A methionine in a helix of the target, a macro domain-containing protein from Pseudomonadota, offers a flexible, nonpolar side chain to an approaching binder. It sits between a cysteine and a leucine, near an exposed strand edge. We work on this site with a 64-residue minibinder. All structures and changes in binding here are computed, and none is measured.

Target sequence: MKVVISNSGHAAKPFLDRIHLMQGDITEQEVDAIVILIPQTLEYRGSINEAVQIASGHNMDEFILDNIYKPKVGEVYALPAFNLPAKHILVGVLPKFRTEFDMNSSYLSSVVRRVMELARCMLLTSIAFPPLASGRHGYPKAKAARLVCQGVMDRLEESFEDIRIVCSDEQMLETYDGKLRVLGWDGG

Starting binder: SEEEFEEAEKEFREAVKEYNENPKTGALFKLPVDDDDDDDVFIELVLEKNGKKRKIIYKLKKKK

Predicted starting complex, target first:
Amino acid sequence: MKVVISNSGHAAKPFLDRIHLMQGDITEQEVDAIVILIPQTLEYRGSINEAVQIASGHNMDEFILDNIYKPKVGEVYALPAFNLPAKHILVGVLPKFRTEFDMNSSYLSSVVRRVMELARCMLLTSIAFPPLASGRHGYPKAKAARLVCQGVMDRLEESFEDIRIVCSDEQMLETYDGKLRVLGWDGG
Amino acid sequence: SEEEFEEAEKEFREAVKEYNENPKTGALFKLPVDDDDDDDVFIELVLEKNGKKRKIIYKLKKKK
């Protein structure tokens, strides 16, 4: 049996102060990248994805179909952000939520870690995450929040200056606040 | 060699900078799922010219 004594609220885990939780609109963030997810089938659905397409002034669904071919689960792409104030849209690939729901927990945190890895390779220093995989057909909200926070924290590095978690409503903000603090964050 | 990695990183950085400054082209960067080389990461730049897709692969070192 392996006993892991985790840091339960102290600054043993570095760079947690780079995480900034806020209420706002993901499409208005002036950052190096914002993050969205798509299924392996390339369907472009969900309120976050639709808001991003509208604000970008471009047919994101068509761009994805034209430029991404037979993606594997876990792949991450950096797309142009078009008319958004962000510079990039980072797109992570997940399996179809409904048919693989019991196994989706490792996929969500894993793809978030891979989003962070691509961002680091591209020297992006500011990244904004919406509440990923929490829509009508996604994970339970608390589970998704934990997995997103875990994936971000697993790949924090000194080079990241501003990692935003941008929630559109107060309930989701409180959910993320709770998960971040359980994982050792003290408020940024 | 170490010199080859340094040149690949320089070329990748310049490609990222150009992409940031000219996002209109439909170019994208891809981090593929690979078979676990702890020392190397592969980044693909996919771009289109004259109706043809072209792919440039950058082999970069993972830093710890």

That methionine is target Met122, and binder Phe12, Val16 and Phe29 gather around it. The binder's first strand pairs with the target's strand edge, while binder Lys30 forms a salt bridge with target Glu75. Each step makes substitutions in the parent sequence, meaning the best design up to that point, and is judged against it.

## Step 1: Two helix positions

If p.Arg13Glu and p.Val16Ala are introduced, the predicted verdict for binding is impairment. Binder residue 13 still touches target Leu123 and residue 16 still touches Met122, but the first reverses its charge and the second offers less nonpolar surface. Binder Lys63 also comes near target Arg120, pairing like charges. With both substitutions present, we cannot assign the cost.

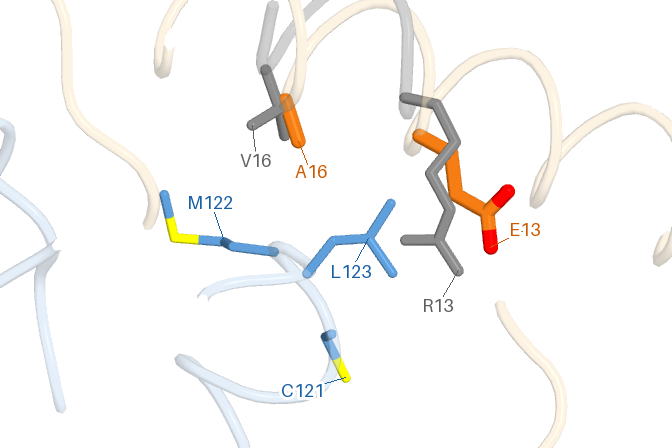
The p.Arg13Glu and p.Val16Ala substitutions beside target Cys121, Met122 and Leu123, with old side chains gray, new ones orange and target residues blue. The close-ups each come from a single predicted structure, whose polar contacts are dashed; some don't hold up in repeat predictions, and the text doesn't count them.

## Step 2: Branched side chains

The variant with p.Leu28Val and p.Ile43Leu looks, in the prediction, like a worse binder than the parent sequence. In the parent's strands, Leu28 lies against target Asn67, Tyr77 and Leu79, and Ile43 against Leu118 and Cys121. Valine shortens the reach and leucine moves the branch point, so either could spoil the fit. The variant cannot be placed reliably, which leaves this an inference.

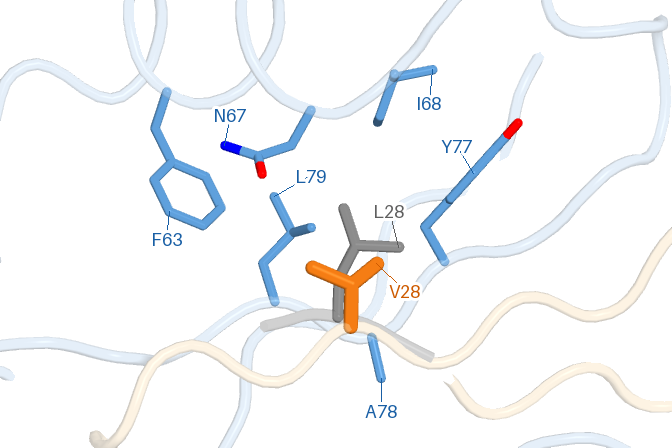
The p.Leu28Val substitution with target Phe63, Asn67, Ile68, Tyr77, Ala78 and Leu79.

## Step 3: A helix and two loops

If p.Arg13Lys, p.Pro23Gly and p.Lys61Ile are made, binding is predicted to be far poorer. In the parent, Arg13 rests on target Leu123, Pro23 grazes Pro80, and Lys61 has no lasting partner. Replacing rigid proline with glycine may loosen the loop, but with the variant's position uncertain, the contacts cannot explain the loss.

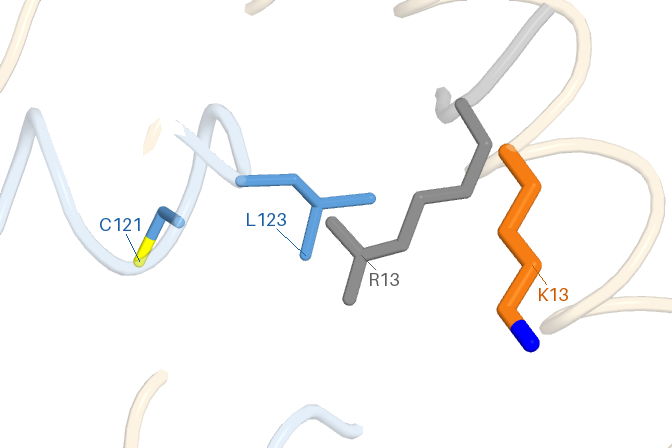
The p.Arg13Lys substitution near target Cys121 and Leu123.

## Step 4: The pairing strand and the tail

Once p.Phe29Met, p.Leu31Ala and p.Lys63Glu are made, the modelled interaction is undermined. Binder Phe29 and Leu31 form backbone hydrogen bonds with target Ala78 and Val76, respectively. The ring of Phe29 meets Met122, and Leu31 lies against Arg114 and Leu118; Lys63 has no settled contact. No dependable arrangement emerges for the variant, but lost nonpolar bulk beside the paired strands is a plausible cause.

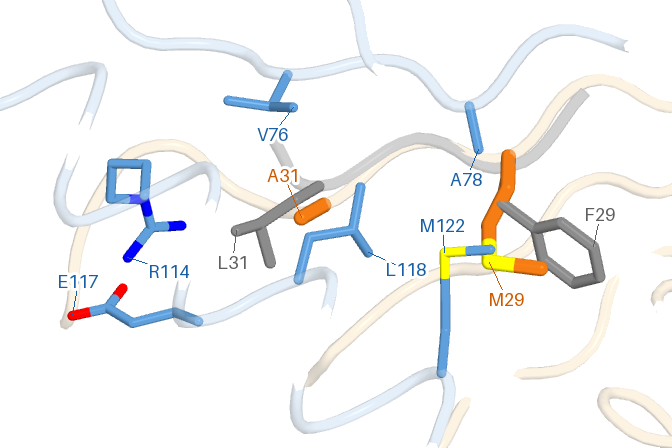
The p.Phe29Met and p.Leu31Ala substitutions with target Val76, Ala78, Arg114, Glu117, Leu118 and Met122.

## Step 5: Position 29 alone

Carrying p.Phe29Leu, the binder is expected to interact more weakly than the parent sequence does. Its placement is again doubtful, but this time the substitution stands alone. Leucine can make the same backbone bonds to target Ala78, so the difference probably lies in the broad aromatic face against Met122. Neither leucine nor the methionine of step 4 supplies one.

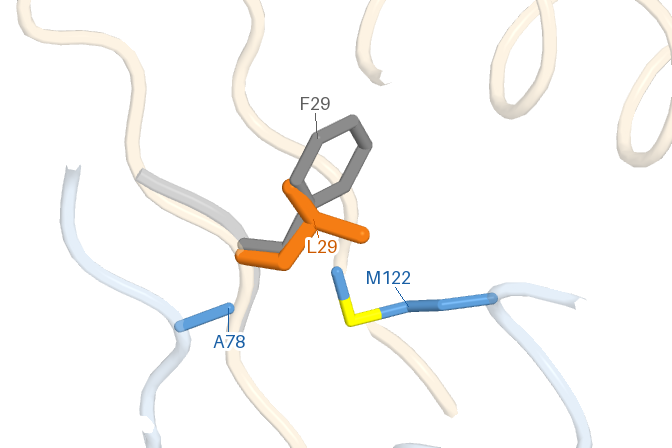
The p.Phe29Leu substitution beside target Ala78 and Met122.

## Step 6: The helix and the tail

With p.Phe12Ala and p.Lys62Arg, the computed verdict is severe impairment. In the parent, Phe12 covers target Cys121 and Met122, whereas Lys62 makes no consistent contact. Shrinking a ring to a methyl group probably uncovers this patch, although the paired substitution and an unreliable model of the complex prevent a firm conclusion.

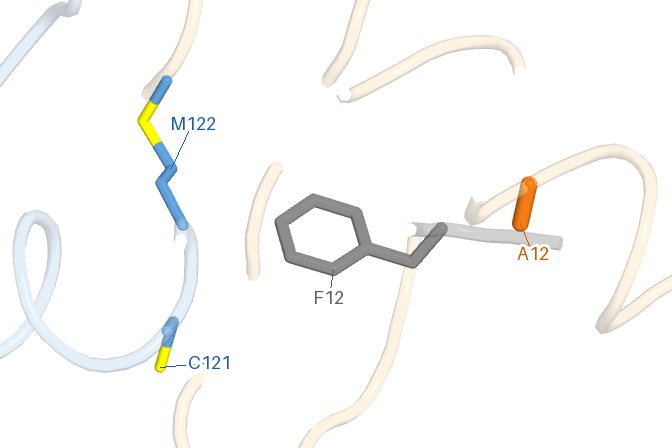
The p.Phe12Ala variant laid onto the parent's pose, with target Cys121 and Met122.

## Step 7: After the first strand

The p.Pro32Leu variant looks like neither a better nor a worse binder in the prediction. The backbone hydrogen bonds from binder residues 31 and 32 to target Arg114 disappear, and Leu32 finds no regular partner. Binder Val33 shifts from target Gly74 to Arg114, and binder Leu60 reaches Cys121, perhaps compensating. The parent keeps its proline.

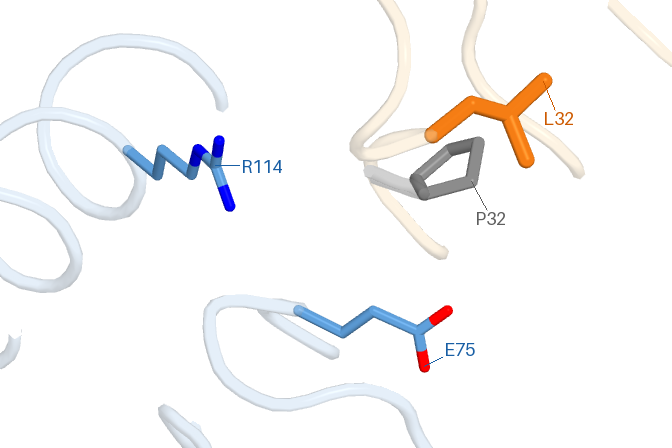
The p.Pro32Leu substitution near target Glu75 and Arg114.

## Step 8: Two peripheral positions

If p.Lys17Arg and p.Thr25Glu are made, predicted binding is better. Helix residue 17 has no stable contact before or after, but Glu25, in a loop, reaches target Phe82 as threonine did not, possibly through its longer carbon chain. Binder Val16 adds target Leu123 and Pro23 settles against Pro80, while Phe12 loses Met122 and Leu28 loses Leu79. Both substitutions enter the parent sequence, with neither tested separately.

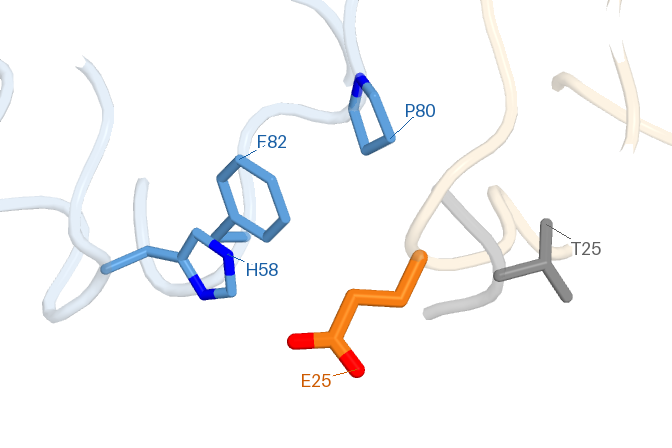
The p.Thr25Glu substitution with target His58, Pro80 and Phe82.

## Step 9: Position 16 alone

Once p.Val16Ala is made, the computed interaction is weakened. Valine spans target Met122 and Leu123, whereas alanine reaches only Met122. Binder Phe12 regains Met122, but Pro23 slips from Pro80. Valine's extra methyl groups appear to be useful here, so their removal may also have contributed in step 1.

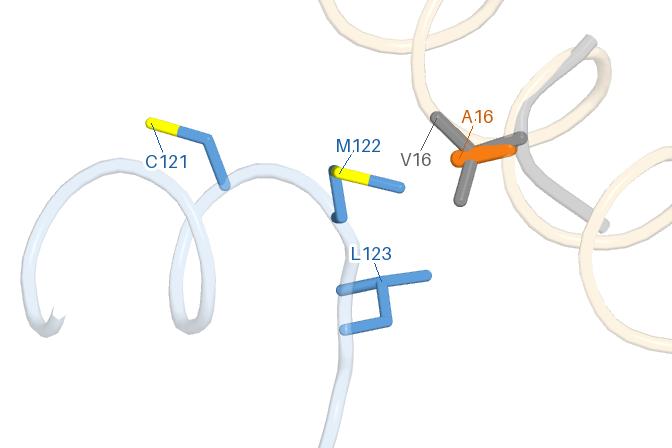
The p.Val16Ala substitution beside target Cys121, Met122 and Leu123.

## Step 10: The loop before the first strand

Carrying p.Gly26Lys, the binder forms a modelled interaction stronger than that of the parent sequence. Glycine brushes target Phe63 and Asn67; lysine brushes Phe63 and Pro80. Nearby, binder Leu28 now meets both Phe63 and Leu79, although Val16 loses Leu123. Replacing flexible glycine may steady the loop and seat Leu28 better. The lysine is carried forward.

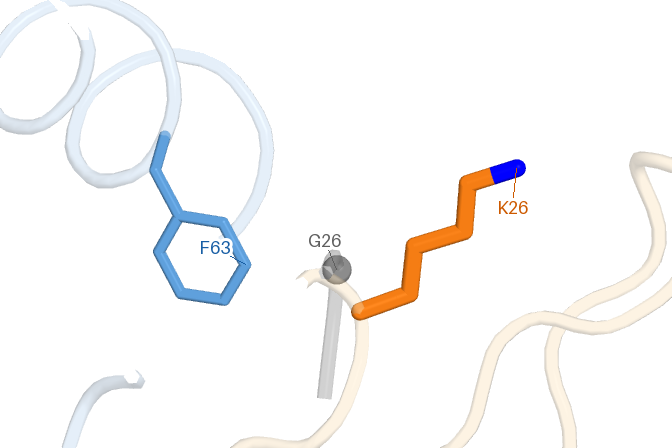
The p.Gly26Lys substitution near target Phe63.

## Step 11: The next loop position

If p.Ala27Arg is introduced, the predicted verdict is essentially no change. Both side chains only skim target Phe63, Ala78, Leu79 and Pro80, and binder Leu28 trades target Asn67 for Ile68. The added charge finds no partner and presumably faces solvent, so alanine stays.

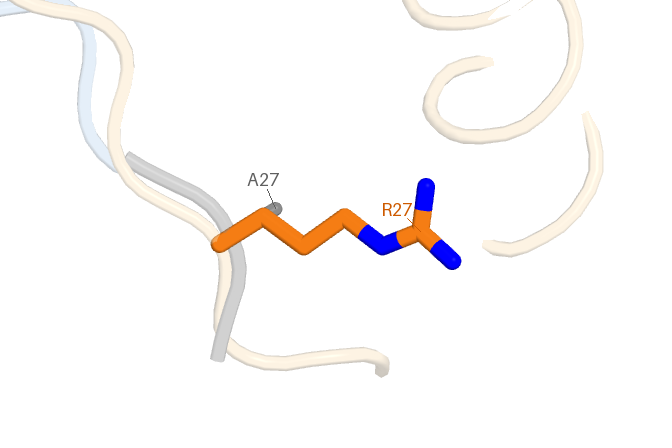
The p.Ala27Arg substitution, with no target residue close enough to be drawn.

## Step 12: Two valines

The variant with p.Val16Ala and p.Val33Glu looks like a far worse binder by computation. Ala16 keeps contact with target Met122, but loop residue 33 leaves Gly74 and Glu75 for Lys72, perhaps repelled by the negative charge of Glu75. Binder Leu31 loses target Glu117 and its backbone bond to Arg114. Alanine alone cost less in step 9, on an earlier parent, which suggests that glutamate adds to the harm.

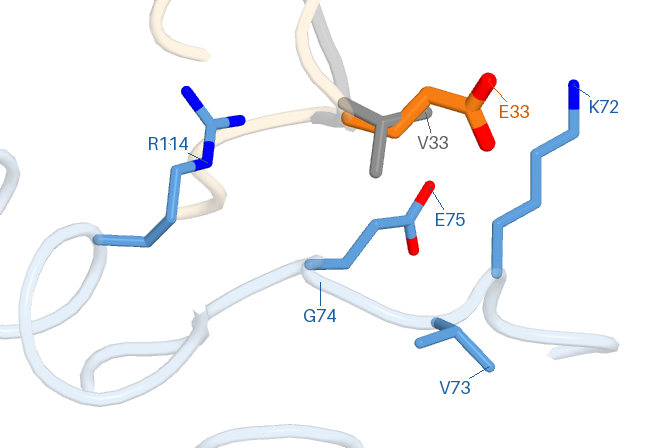
The p.Val33Glu substitution with target Lys72, Val73, Gly74, Glu75 and Arg114.

## Step 13: Two smaller side chains

If p.Tyr19Ala and p.Ile43Val are made, binding is predicted to be better. Binder Tyr19 initially hydrogen-bonded to the backbone of target Ala78, but in this parent it has no persistent contact, and neither does alanine. Val43 retains target Leu118 and Cys121, and keeps the branching next to the backbone that suits a strand. Binder Leu31 loses Glu117. The contacts do not explain the gain, and both substitutions join the parent sequence.

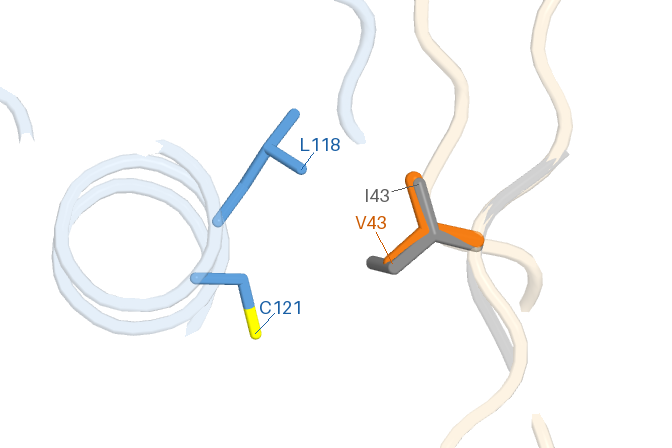
The p.Ile43Val substitution against target Leu118 and Cys121.

## Step 14: Three changes among charged residues

Once p.Arg13Lys, p.Val33Glu and p.Lys63Ala are made, the predicted interaction is undermined. Lys13 keeps target Leu123, while residue 63 leaves Arg120 and only grazes Glu157. Glu33 forms a salt bridge with target Lys72 but again abandons Gly74 and Glu75, and binder Leu31 loses its bond to Arg114. An exposed salt bridge competes with water and may not repay what is lost, though the other substitutions could share the cost.

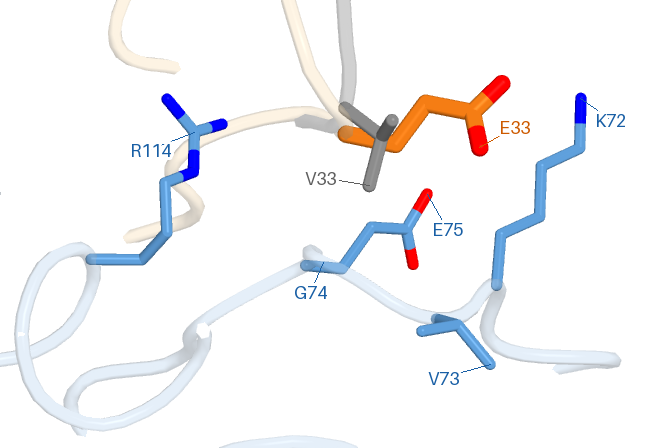
The p.Val33Glu substitution shown with target Lys72, Val73, Gly74, Glu75 and Arg114.

## Step 15: Helix, strand and tail

Carrying p.Phe12Met, p.Arg54Thr and p.Lys63Ala, the binder is expected to interact more strongly than the parent sequence does. Met12 gives up target Cys121 but still reaches Met122, offering nonpolar length that the alanine of step 6 lacked. Strand residue 54 has no regular contact in either form. Ala63 lies against target Arg120 without lysine's positive charge, binder Lys61 gains a backbone hydrogen bond to that arginine, and Leu31 recovers Glu117. Reduced repulsion may help, but no substitution is isolated. All three are kept.

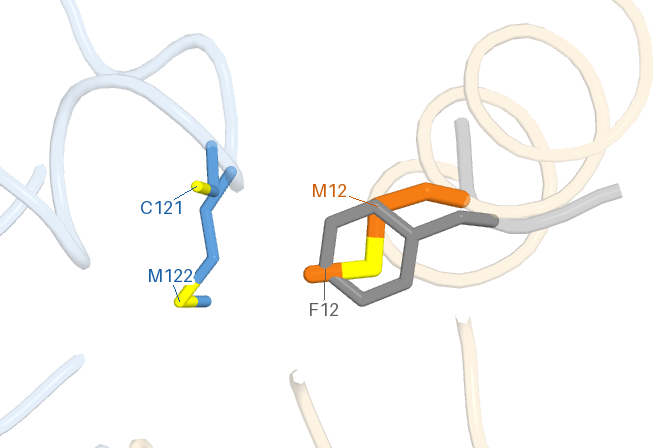
The p.Phe12Met substitution beside target Cys121 and Met122.

## What the target wants

The design from step 15 is the best overall, with a confidently modelled interface and far better predicted binding than the start. It carries p.Phe12Met, p.Lys17Arg, p.Tyr19Ala, p.Thr25Glu, p.Gly26Lys, p.Ile43Val, p.Arg54Thr and p.Lys63Ala.

Final binder: SEEEFEEAEKEMREAVREANENPKEKALFKLPVDDDDDDDVFVELVLEKNGKKTKIIYKLKKAK

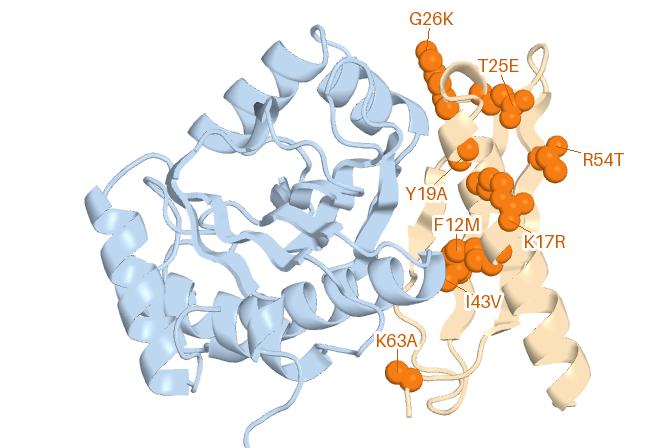
The whole final complex, with the target pale blue, the binder pale orange and side chains that differ from the start as orange spheres.

The predictions favor a binder strand that pairs with target Val76 and Ala78, with nonpolar side chains covering Met122 and its neighbors. Single substitutions support an aromatic ring at binder position 29, valine over alanine at 16, and lysine over glycine at 26. Combined substitutions suggest, less firmly, leucines at 28 and 31, valine at 33 and 43, and a sizeable nonpolar residue at 12.

Around this core, the final model retains hydrogen bonds from binder Asn20 to target His88 and from binder Lys53 to target Asn67, along with the salt bridge from binder Lys30 to target Glu75. None was tested directly. Binder positions 27 and 32 each tolerate the replacement tried.

The predictions argue against trimming binder residues 12, 16 or 31 to alanine, removing the ring at 29, or placing glutamate at 33, even when it finds a salt bridge.